The target was a nucleotidyltransferase from Bacteroidales.

Target sequence: MKRKKPIDRLKQILRNSYYSDIQVVLFGSEARGDARPDSDIDLLVIVDRDNITESERQEIVNPLFGVEFETGILINPIVVLKKQWEGMVTPFQERVMKEGVVL

Starting nanobody, numbered sequentially along the chain: EVQLLESGGGLVQPGGSLRLSCAASGRTSGIDFIGWFRQAPGKGREFVATILLRSRLTYYGDSVKGRFTISRDNSKNTAYLQMNSLRAEDTAVYYCAAYDLGRVSDDSNGAPNYWGQGTQVTVSS

Predicted starting complex, target first:
């Protein structure tokens, strides 16, 4: 699979204990299985905290962007607090819940 | 500290079209997506459409799929809602909304963080 390397690398990064209160969900074309070789990788990053600073947000996402640097495939993380995600009742949340893949 | 300003509402005949604009200003760099909600008299607020600003992915409520299109300009500060084939049931106040996800301690329980004042759309013969 031509897309397995970026996903495997993301999973490796997420094993670090820094991510123990963070769940990452793959969505979009990659999760549906209809991604083209140059399709972005869309990630929902669910953080189990009451809030985060911009510095913390960058610490969470910067290692994930390392995969973009390594592979040339764009990584689009959306960071959400767990309470925000659980309370969001929109077609976006519905589609991610339907087709998303927990990494 | 994001301000949202809607424009483009008005009176239109059934079958007509309108284009709504939502301009975001202030600290816009943290906004993940912009969307539209609407509220008809005596009804609850209904999701209409959203666009993810980084990826341009779009999502629509079932009642507007195929008739409405959300888009954004290249600056990522303005979202547009093109409303075609308008019907009487589309009559509502349309609110632009934005999420500043991942930074806001939750007193909104997953609702958008920022709202515009609303713009009236009336579809009447």
């Amino acid at each position: 699979m031509k897309r397995k390397k970026p996903i495997d690398r993301l999973k490796q990064i997420l094993r670090n204990s820094y991510y123990s209160d963070i769940q990452v969900v793959l969505f979009g074309s990659e999760a549906r299985g209809d991604a083209r070789p140059d399709s972005d990788i869309d990630l929902l990053v669910i953080v189990d905290r009451d809030n985060i600073t911009e510095s913390e947000r960058q610490e969470i996402v910067n290692p994930l962007f390392g995969v973009e640097f390594e592979t040339g495939i764009l990584i689009n993380p959306i960071v959400v607090l767990k309470k925000q995600w659980e309370g969001m009742v929109t077609p976006f949340q519905e589609r991610v819940m339907k087709e998303g893949v927990v990494l | 500290e994001v301000q949202l300003l809607e424009s483009g509402g008005g009176l239109v005949q059934p079958g007509g079209s309108l284009r709504l604009s939502c301009a975001a200003s202030g600290r816009t760099s943290g906004i993940d997506f912009i969307g539209w909600f609407r509220q008809a008299p005596g009804k609850g607020r209904e999701f209409v459409a959203t666009i993810l600003l980084r990826s341009r992915l779009t999502y629509y409520g079932d009642s507007v799929k195929g008739r409405f299109t959300i888009s954004r300009d290249n600056s990522k500060n303005t979202a547009y809602l093109q409303m075609n084939s308008l019907r009487a049931e589309d009559t509502a106040v349309y609110y632009c909304a934005a999420y500043d996800l991942g930074r806001v301690s939750d007193d909104s329980n997953g609702a958008p963080n920022y709202w515009g004042q609303g713009t009236q759309v009336t579809v009447s013969s």

All structures and binding effects described here were inferred by computation, and none was observed experimentally.

The first variant carried G110N in the binder's CDR3, where Gly110 made only glancing contact with target Gln84, Gly87 and Met88, around the end of a helix. The predicted effect was negative. The variant could not be placed reliably on the target, so no new contacts could be assigned. Glycine has no side chain and permits unusual backbone angles, and asparagine may have crowded this close approach or altered the loop's shape. The starting design remained the parent, the design on which each new variant was built and against which it was compared.

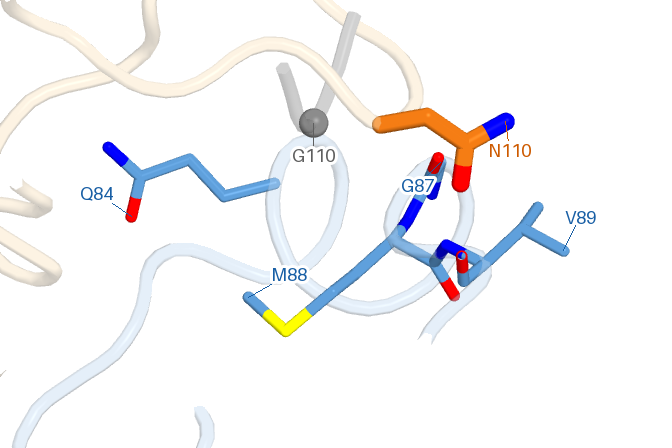
G110N overlaid on the parent's pose, with the old residue in gray, the new side chain in orange and target Gln84, Gly87, Met88 and Val89 in blue. The close-ups each come from a single predicted structure, whose polar contacts are dashed; the description keeps to bonds found in a majority of the models.

D107P replaced a CDR3 aspartate that had no persistent contact with the target. This gave a predicted gain. Pro107 rested against Gln84 in the target helix. Proline restricts the backbone and offers a small nonpolar ring, so it may have steadied the loop while adding contact surface. The variant became the parent.

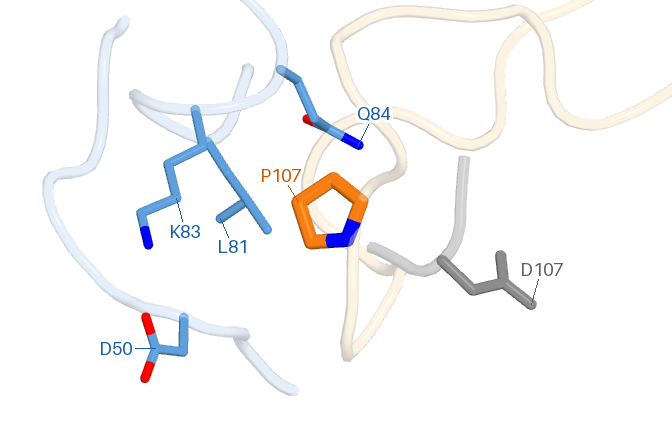
D107P near target Asp50, Leu81, Lys83 and Gln84, with the earlier binder overlaid on the variant's pose.

R54Y altered a CDR2 arginine that lay against target Phe65 and Asn76, formed a salt bridge with Glu68, and hydrogen bonded to Asn76 and the backbone of Ile75. The variant scored far below the parent in the predictions and had no dependable binding pose. Arginine combines a long stem suited to packing with a charged tip that donates hydrogen bonds in several directions. Tyrosine could supply neither the charge nor that bonding pattern, which probably accounted for the loss. Arg54 was retained.

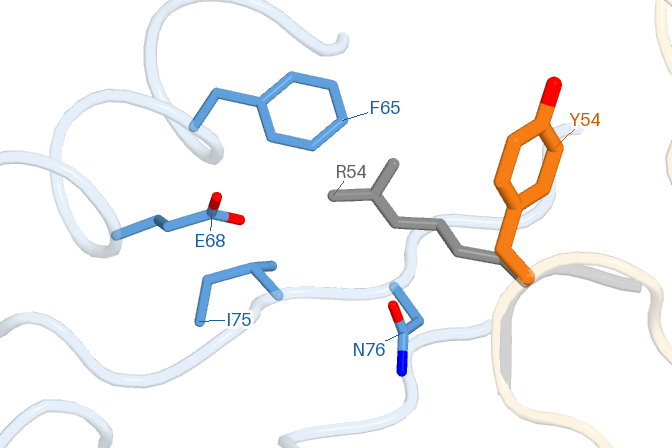
R54Y overlaid on the parent's pose beside target Phe65, Glu68, Ile75 and Asn76.

In CDR3, N109K placed lysine where asparagine had just brushed target Gly87 and Met88. A large predicted loss followed, and the substitution was dropped. No well-defined complex emerged. A long, positive side chain may have fitted poorly beside the helix that bears target Lys83, although the sparse original contacts did not explain so large an effect.

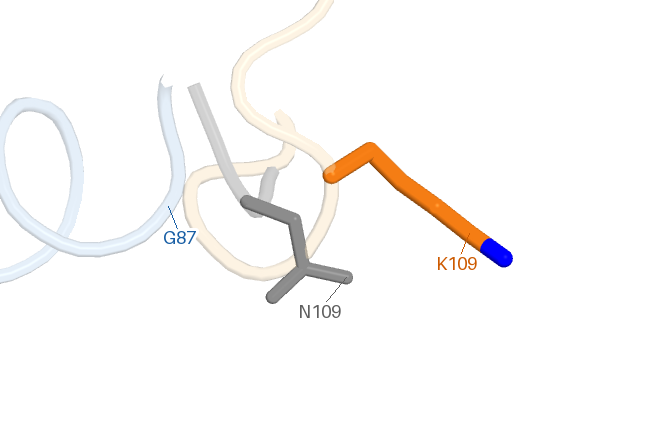
N109K shown with target Gly87.

L52A shortened a CDR2 leucine that sat against a hydrophobic patch formed by target Phe27, Ile78 and Phe92. The modelled interaction became stronger. Ala52 itself made no lasting contact, but the surrounding interface rearranged. Binder Phe33 gained contact with target Ile78, and binder Leu101 and Gly102 formed backbone-to-backbone hydrogen bonds with target Leu81 and Val79, respectively. In exchange, binder Asp32 lost its salt bridge with target Arg57, Phe33 left target Met88, and the Gly102 backbone lost its bond to target Gln84. The smaller residue probably allowed the binder to settle so that CDR3 paired with the target strand, a benefit that appeared to outweigh the lost packing. This variant, carrying D107P and L52A, became the parent.

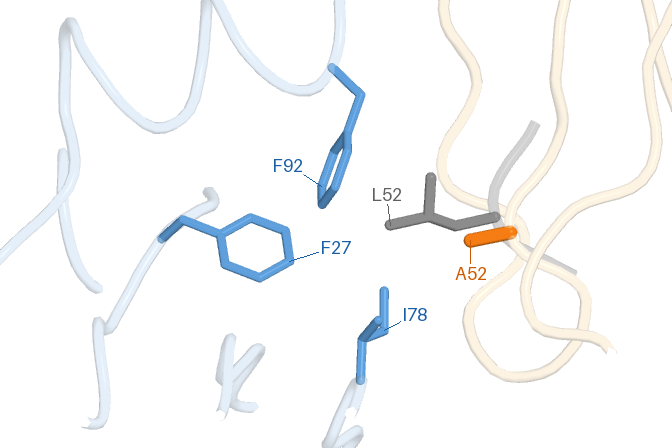
L52A beside target Phe27, Ile78 and Phe92.

R103E reversed the charge of a CDR3 residue whose backbone hydrogen bonded to target Gln84. The predicted effect was strongly negative, and the binding pose became uncertain. Loss of a backbone contact was not an obvious explanation, since glutamate has the same main chain. The new negative charge may instead have been unfavorable near target Glu54, or may have disturbed the loop. Arg103 was kept.

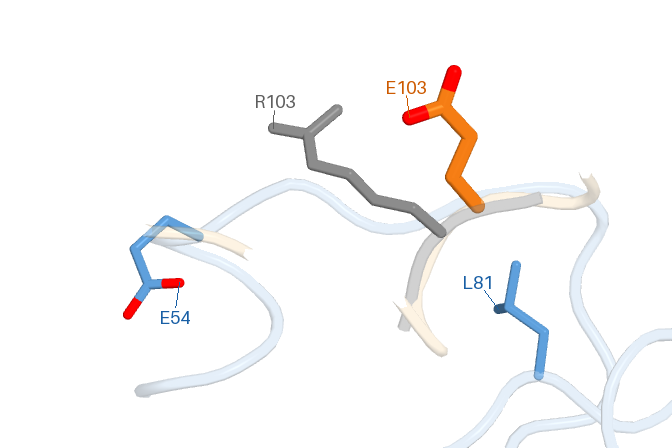
R103E with target Glu54 and Leu81.

L101F enlarged a CDR3 leucine that nestled against target Val80 and Met88 while its backbone paired with Leu81. This variant scored far below the parent in the modelling and was set aside. It yielded no trustworthy pose. Although both side chains are hydrophobic, the broad, rigid ring may not have fitted the space occupied by leucine, and any displacement here would also have threatened the backbone pairing.

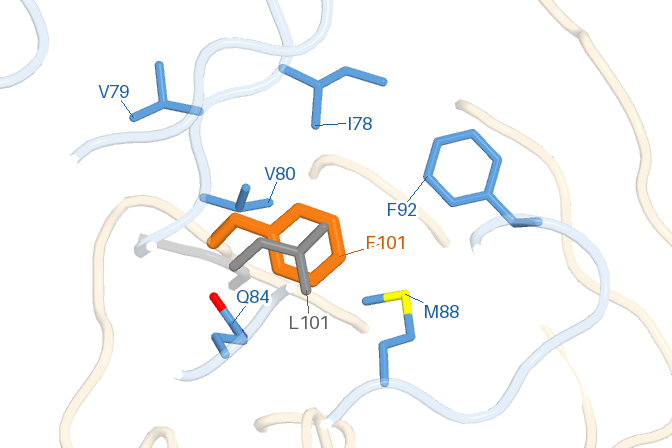
L101F among target Ile78, Val79, Val80, Gln84, Met88 and Phe92.

T58K introduced a positive charge at a CDR2 position with no regular target contact. The predicted interaction was essentially unchanged. Lys58 likewise stayed clear of the target, consistent with a position that contributed little to the interface. The parent kept Thr58.

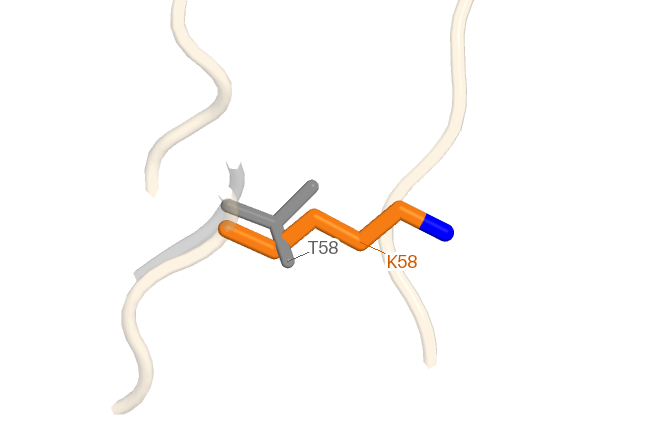
T58K, with no target residue near enough to be drawn.

G102L added a side chain to the CDR3 glycine whose backbone was hydrogen bonded to that of target Val79. The result was a predicted loss. Leu102 contacted target Ile52, Arg57 and Val79, and the backbone of binder Ala111 gained a bond to target Gln84, but the pairing at position 102 disappeared. Binder Asp32 also left target Ile78, while binder Arg54 lost its contacts with target Phe65 and the Ile75 backbone and came close to the like charge of target Arg57. The added bulk apparently shifted the binder, and the new packing did not repay the cost elsewhere. Gly102 was retained.

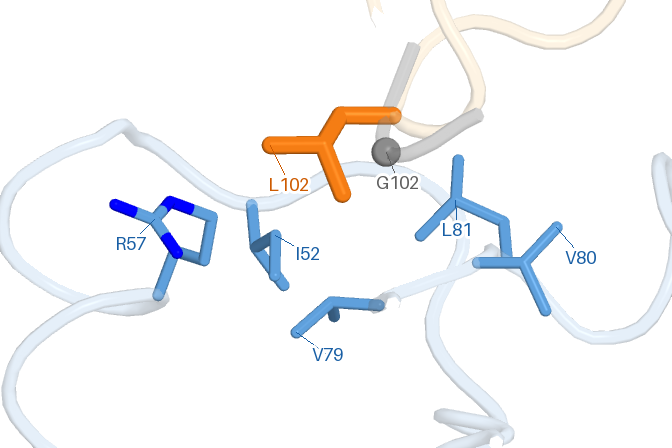
G102L with target Ile52, Arg57, Val79, Val80 and Leu81.

N109S shortened the CDR3 asparagine, which in the current parent lay against target Lys83 and Gln84. The modelled interaction became much weaker. Ser109 touched Lys83 and hydrogen bonded to its backbone but no longer contacted Gln84, and binder Val104 gained contact with target Leu81. Meanwhile, the hydrogen bonds from binder Arg54 to target Asn76 and from binder Gly102 to target Val79 were lost. A new local bond thus seemed to come at the expense of alignment along the target strand. The substitution was not carried forward.

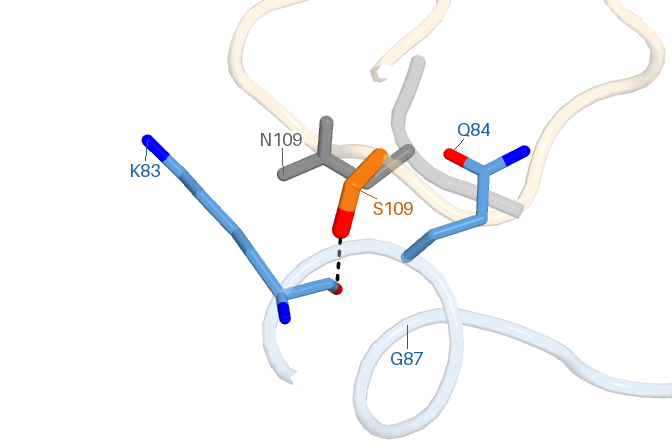
N109S next to target Lys83, Gln84 and Gly87.

In CDR1, D32Q exchanged an aspartate that touched target Ile78 for a longer, neutral amide. The variant scored below the parent in the predictions. Gln32 kept the Ile78 contact and hydrogen bonded to the backbone of target Val79. However, binder Leu101 and Gly102 lost their backbone pairing with the target strand, Gly102 bonded to target Gln84 instead, and binder Tyr99 lost contact with target Met88. Glutamine may have competed with CDR3 for the same strand edge. Asp32 stayed in the design.

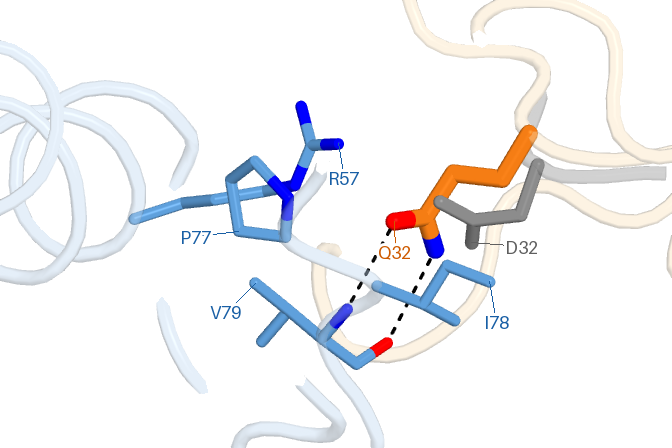
D32Q with target Arg57, Pro77, Ile78 and Val79.

N109T put a branched hydroxyl side chain in place of the binder asparagine adjoining target Lys83 and Gln84. It produced a large predicted loss and was discarded. No pose could be assigned with confidence. Together with the lysine and serine variants, this suggested that the position depended on the particular shape and bonding of asparagine, and that a small polar residue was not sufficient.

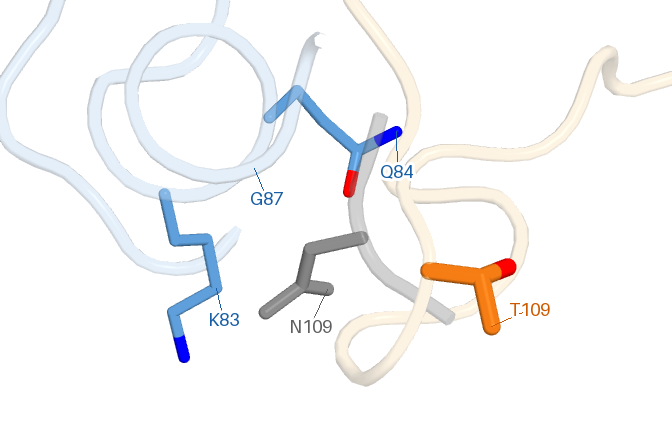
N109T overlaid on the parent's pose near target Lys83, Gln84 and Gly87.

G110Q introduced a long polar side chain at the binder glycine that skimmed target Gln84, Gly87 and Met88. The predicted effect was strongly negative, with no reliable placement on the target. As with asparagine, the cause may have been crowding against the helix end or a change in the CDR3 backbone. The parent was unchanged.

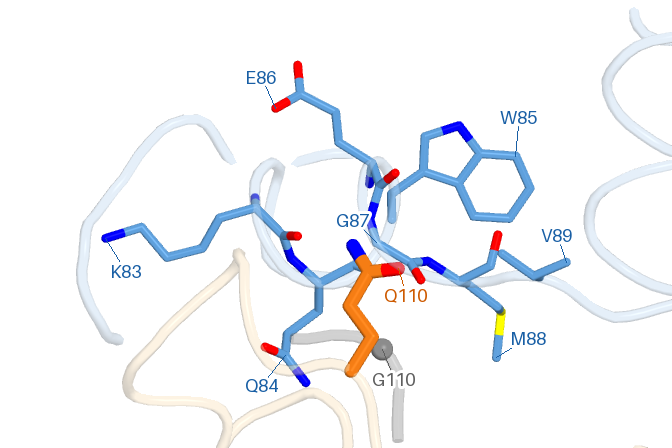
G110Q overlaid on the parent's pose beside the target segment from Lys83 to Val89.

G110A added only a methyl group to the same glycine, again facing target Gln84, Gly87 and Met88. The variant scored far below the parent computationally, and its pose was unresolved. Because even alanine was unfavorable, the position appeared to need the absence of a side chain, whether for clearance or for backbone freedom. Gly110 was retained.

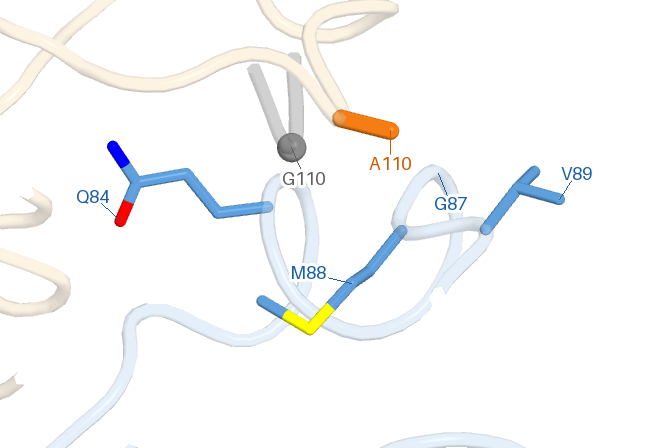
G110A with target Gln84, Gly87, Met88 and Val89.

Y59F removed the hydroxyl from a CDR2 tyrosine that lay against Pro91, Phe92 and Arg95 in a target helix. Neither a clear gain nor a clear loss was predicted. Phe59 contacted the same residues, suggesting that the aromatic ring supplied the useful interaction and the hydroxyl added little. The parent kept Tyr59.

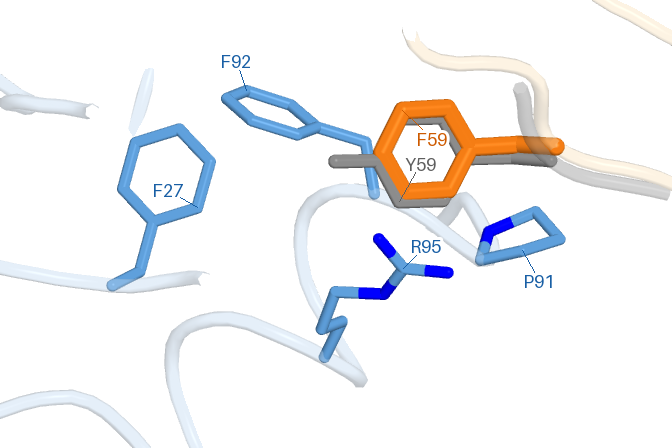
Y59F with target Phe27, Pro91, Phe92 and Arg95.

G102V placed a branched side chain on the binder glycine paired with the backbone of target Val79. The modelled interaction weakened sharply, and no convincing complex was obtained. Valine usually suits strands, but like leucine it probably took up space needed for the backbones to meet. The substitution was not adopted.

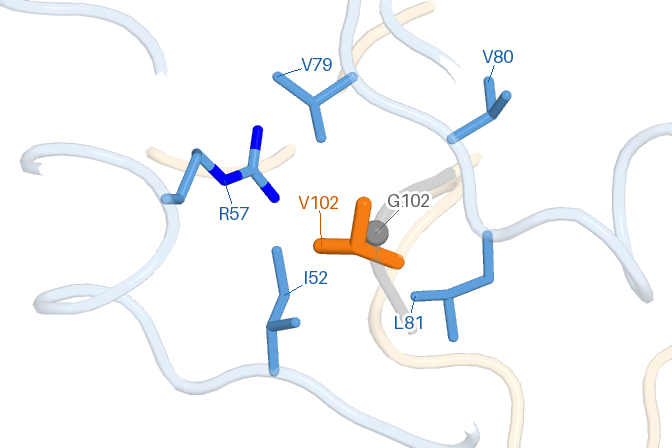
G102V with target Ile52, Arg57, Val79, Val80 and Leu81.

F33Y added a hydroxyl to the CDR1 phenylalanine that pressed against target Ile78 and Phe92. A large predicted loss resulted, leaving the parent in place. The variant's position on the target was uncertain. The hydroxyl would have lengthened the side chain and brought a polar group into a hydrophobic patch, where it may have lacked both room and a bonding partner.

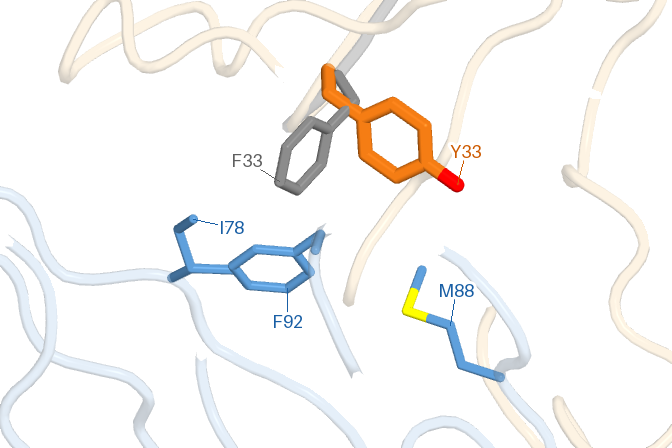
F33Y overlaid on the parent's pose with target Ile78, Met88 and Phe92.

F33M replaced the same ring, in contact with target Ile78 and Phe92, with a flexible nonpolar chain. The predicted effect was positive. Met33 kept the contact with Phe92 but gave up Ile78, which was now touched by binder Leu101. The slimmer side chain probably let CDR1 and CDR3 share the hydrophobic patch more comfortably, in keeping with the poor result for the larger, more polar tyrosine. This variant became the parent.

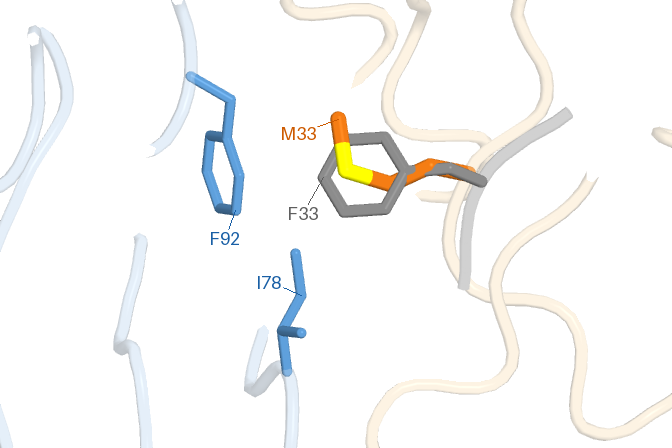
F33M beside target Ile78 and Phe92.

N109Q lengthened by a methylene group the binder asparagine that contacted target Lys83 and Gln84. The modelled interaction became weaker. Gln109 still touched Lys83 but no longer reached Gln84. Preserving the amide was therefore not enough, and its distance from the backbone probably mattered as well. Asn109 was retained.

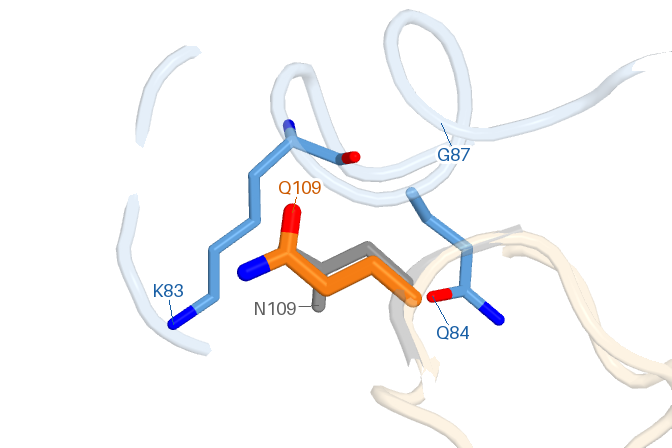
N109Q near target Lys83, Gln84 and Gly87.

The best design overall combined D107P, L52A and F33M. It scored far above the starting nanobody in the predictions, although its modelled interface was only moderately confident.

Final sequence: EVQLLESGGGLVQPGGSLRLSCAASGRTSGIDMIGWFRQAPGKGREFVATIALRSRLTYYGDSVKGRFTISRDNSKNTAYLQMNSLRAEDTAVYYCAAYDLGRVSDPSNGAPNYWGQGTQVTVSS

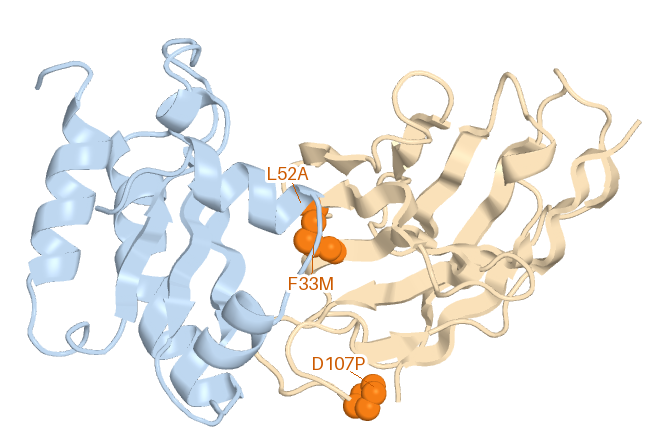
The final complex, with the target in pale blue, the binder in pale orange and the side chains that differ from the starting design as orange spheres.

Taken together, the predictions favored a binder that paired its CDR3 backbone with the target strand at Val79 and Leu81 and covered the adjacent hydrophobic surface without crowding it. This called for glycine at binder position 102, leucine at 101 against target Ile78, Val80 and Met88, a slim nonpolar methionine at 33 against target Phe92, and a small alanine at 52. Binder Arg54 supplied the long, positive side chain suited to target Phe65, Glu68, Ile75 and Asn76. An aromatic ring at binder position 59, either tyrosine or phenylalanine, covered target Pro91, Phe92 and Arg95. Beside the target helix bearing Lys83 and Gln84, the preferred binder residues were Pro107, Asn109 and Gly110. In the final model, binder Asp32 and Asp100 also formed salt bridges with target Arg57, and binder Phe47, Leu57 and Tyr99 added packing, though of these only Asp32 was varied.

The predictions disfavored side chains at binder positions 102 and 110, tyrosine at 33 or 54, phenylalanine at 101, glutamate at 103, glutamine at 32, and every replacement tried for Asn109. New local contacts were not expected to help when they cost the backbone pairing with the target strand or the contacts of binder Arg54.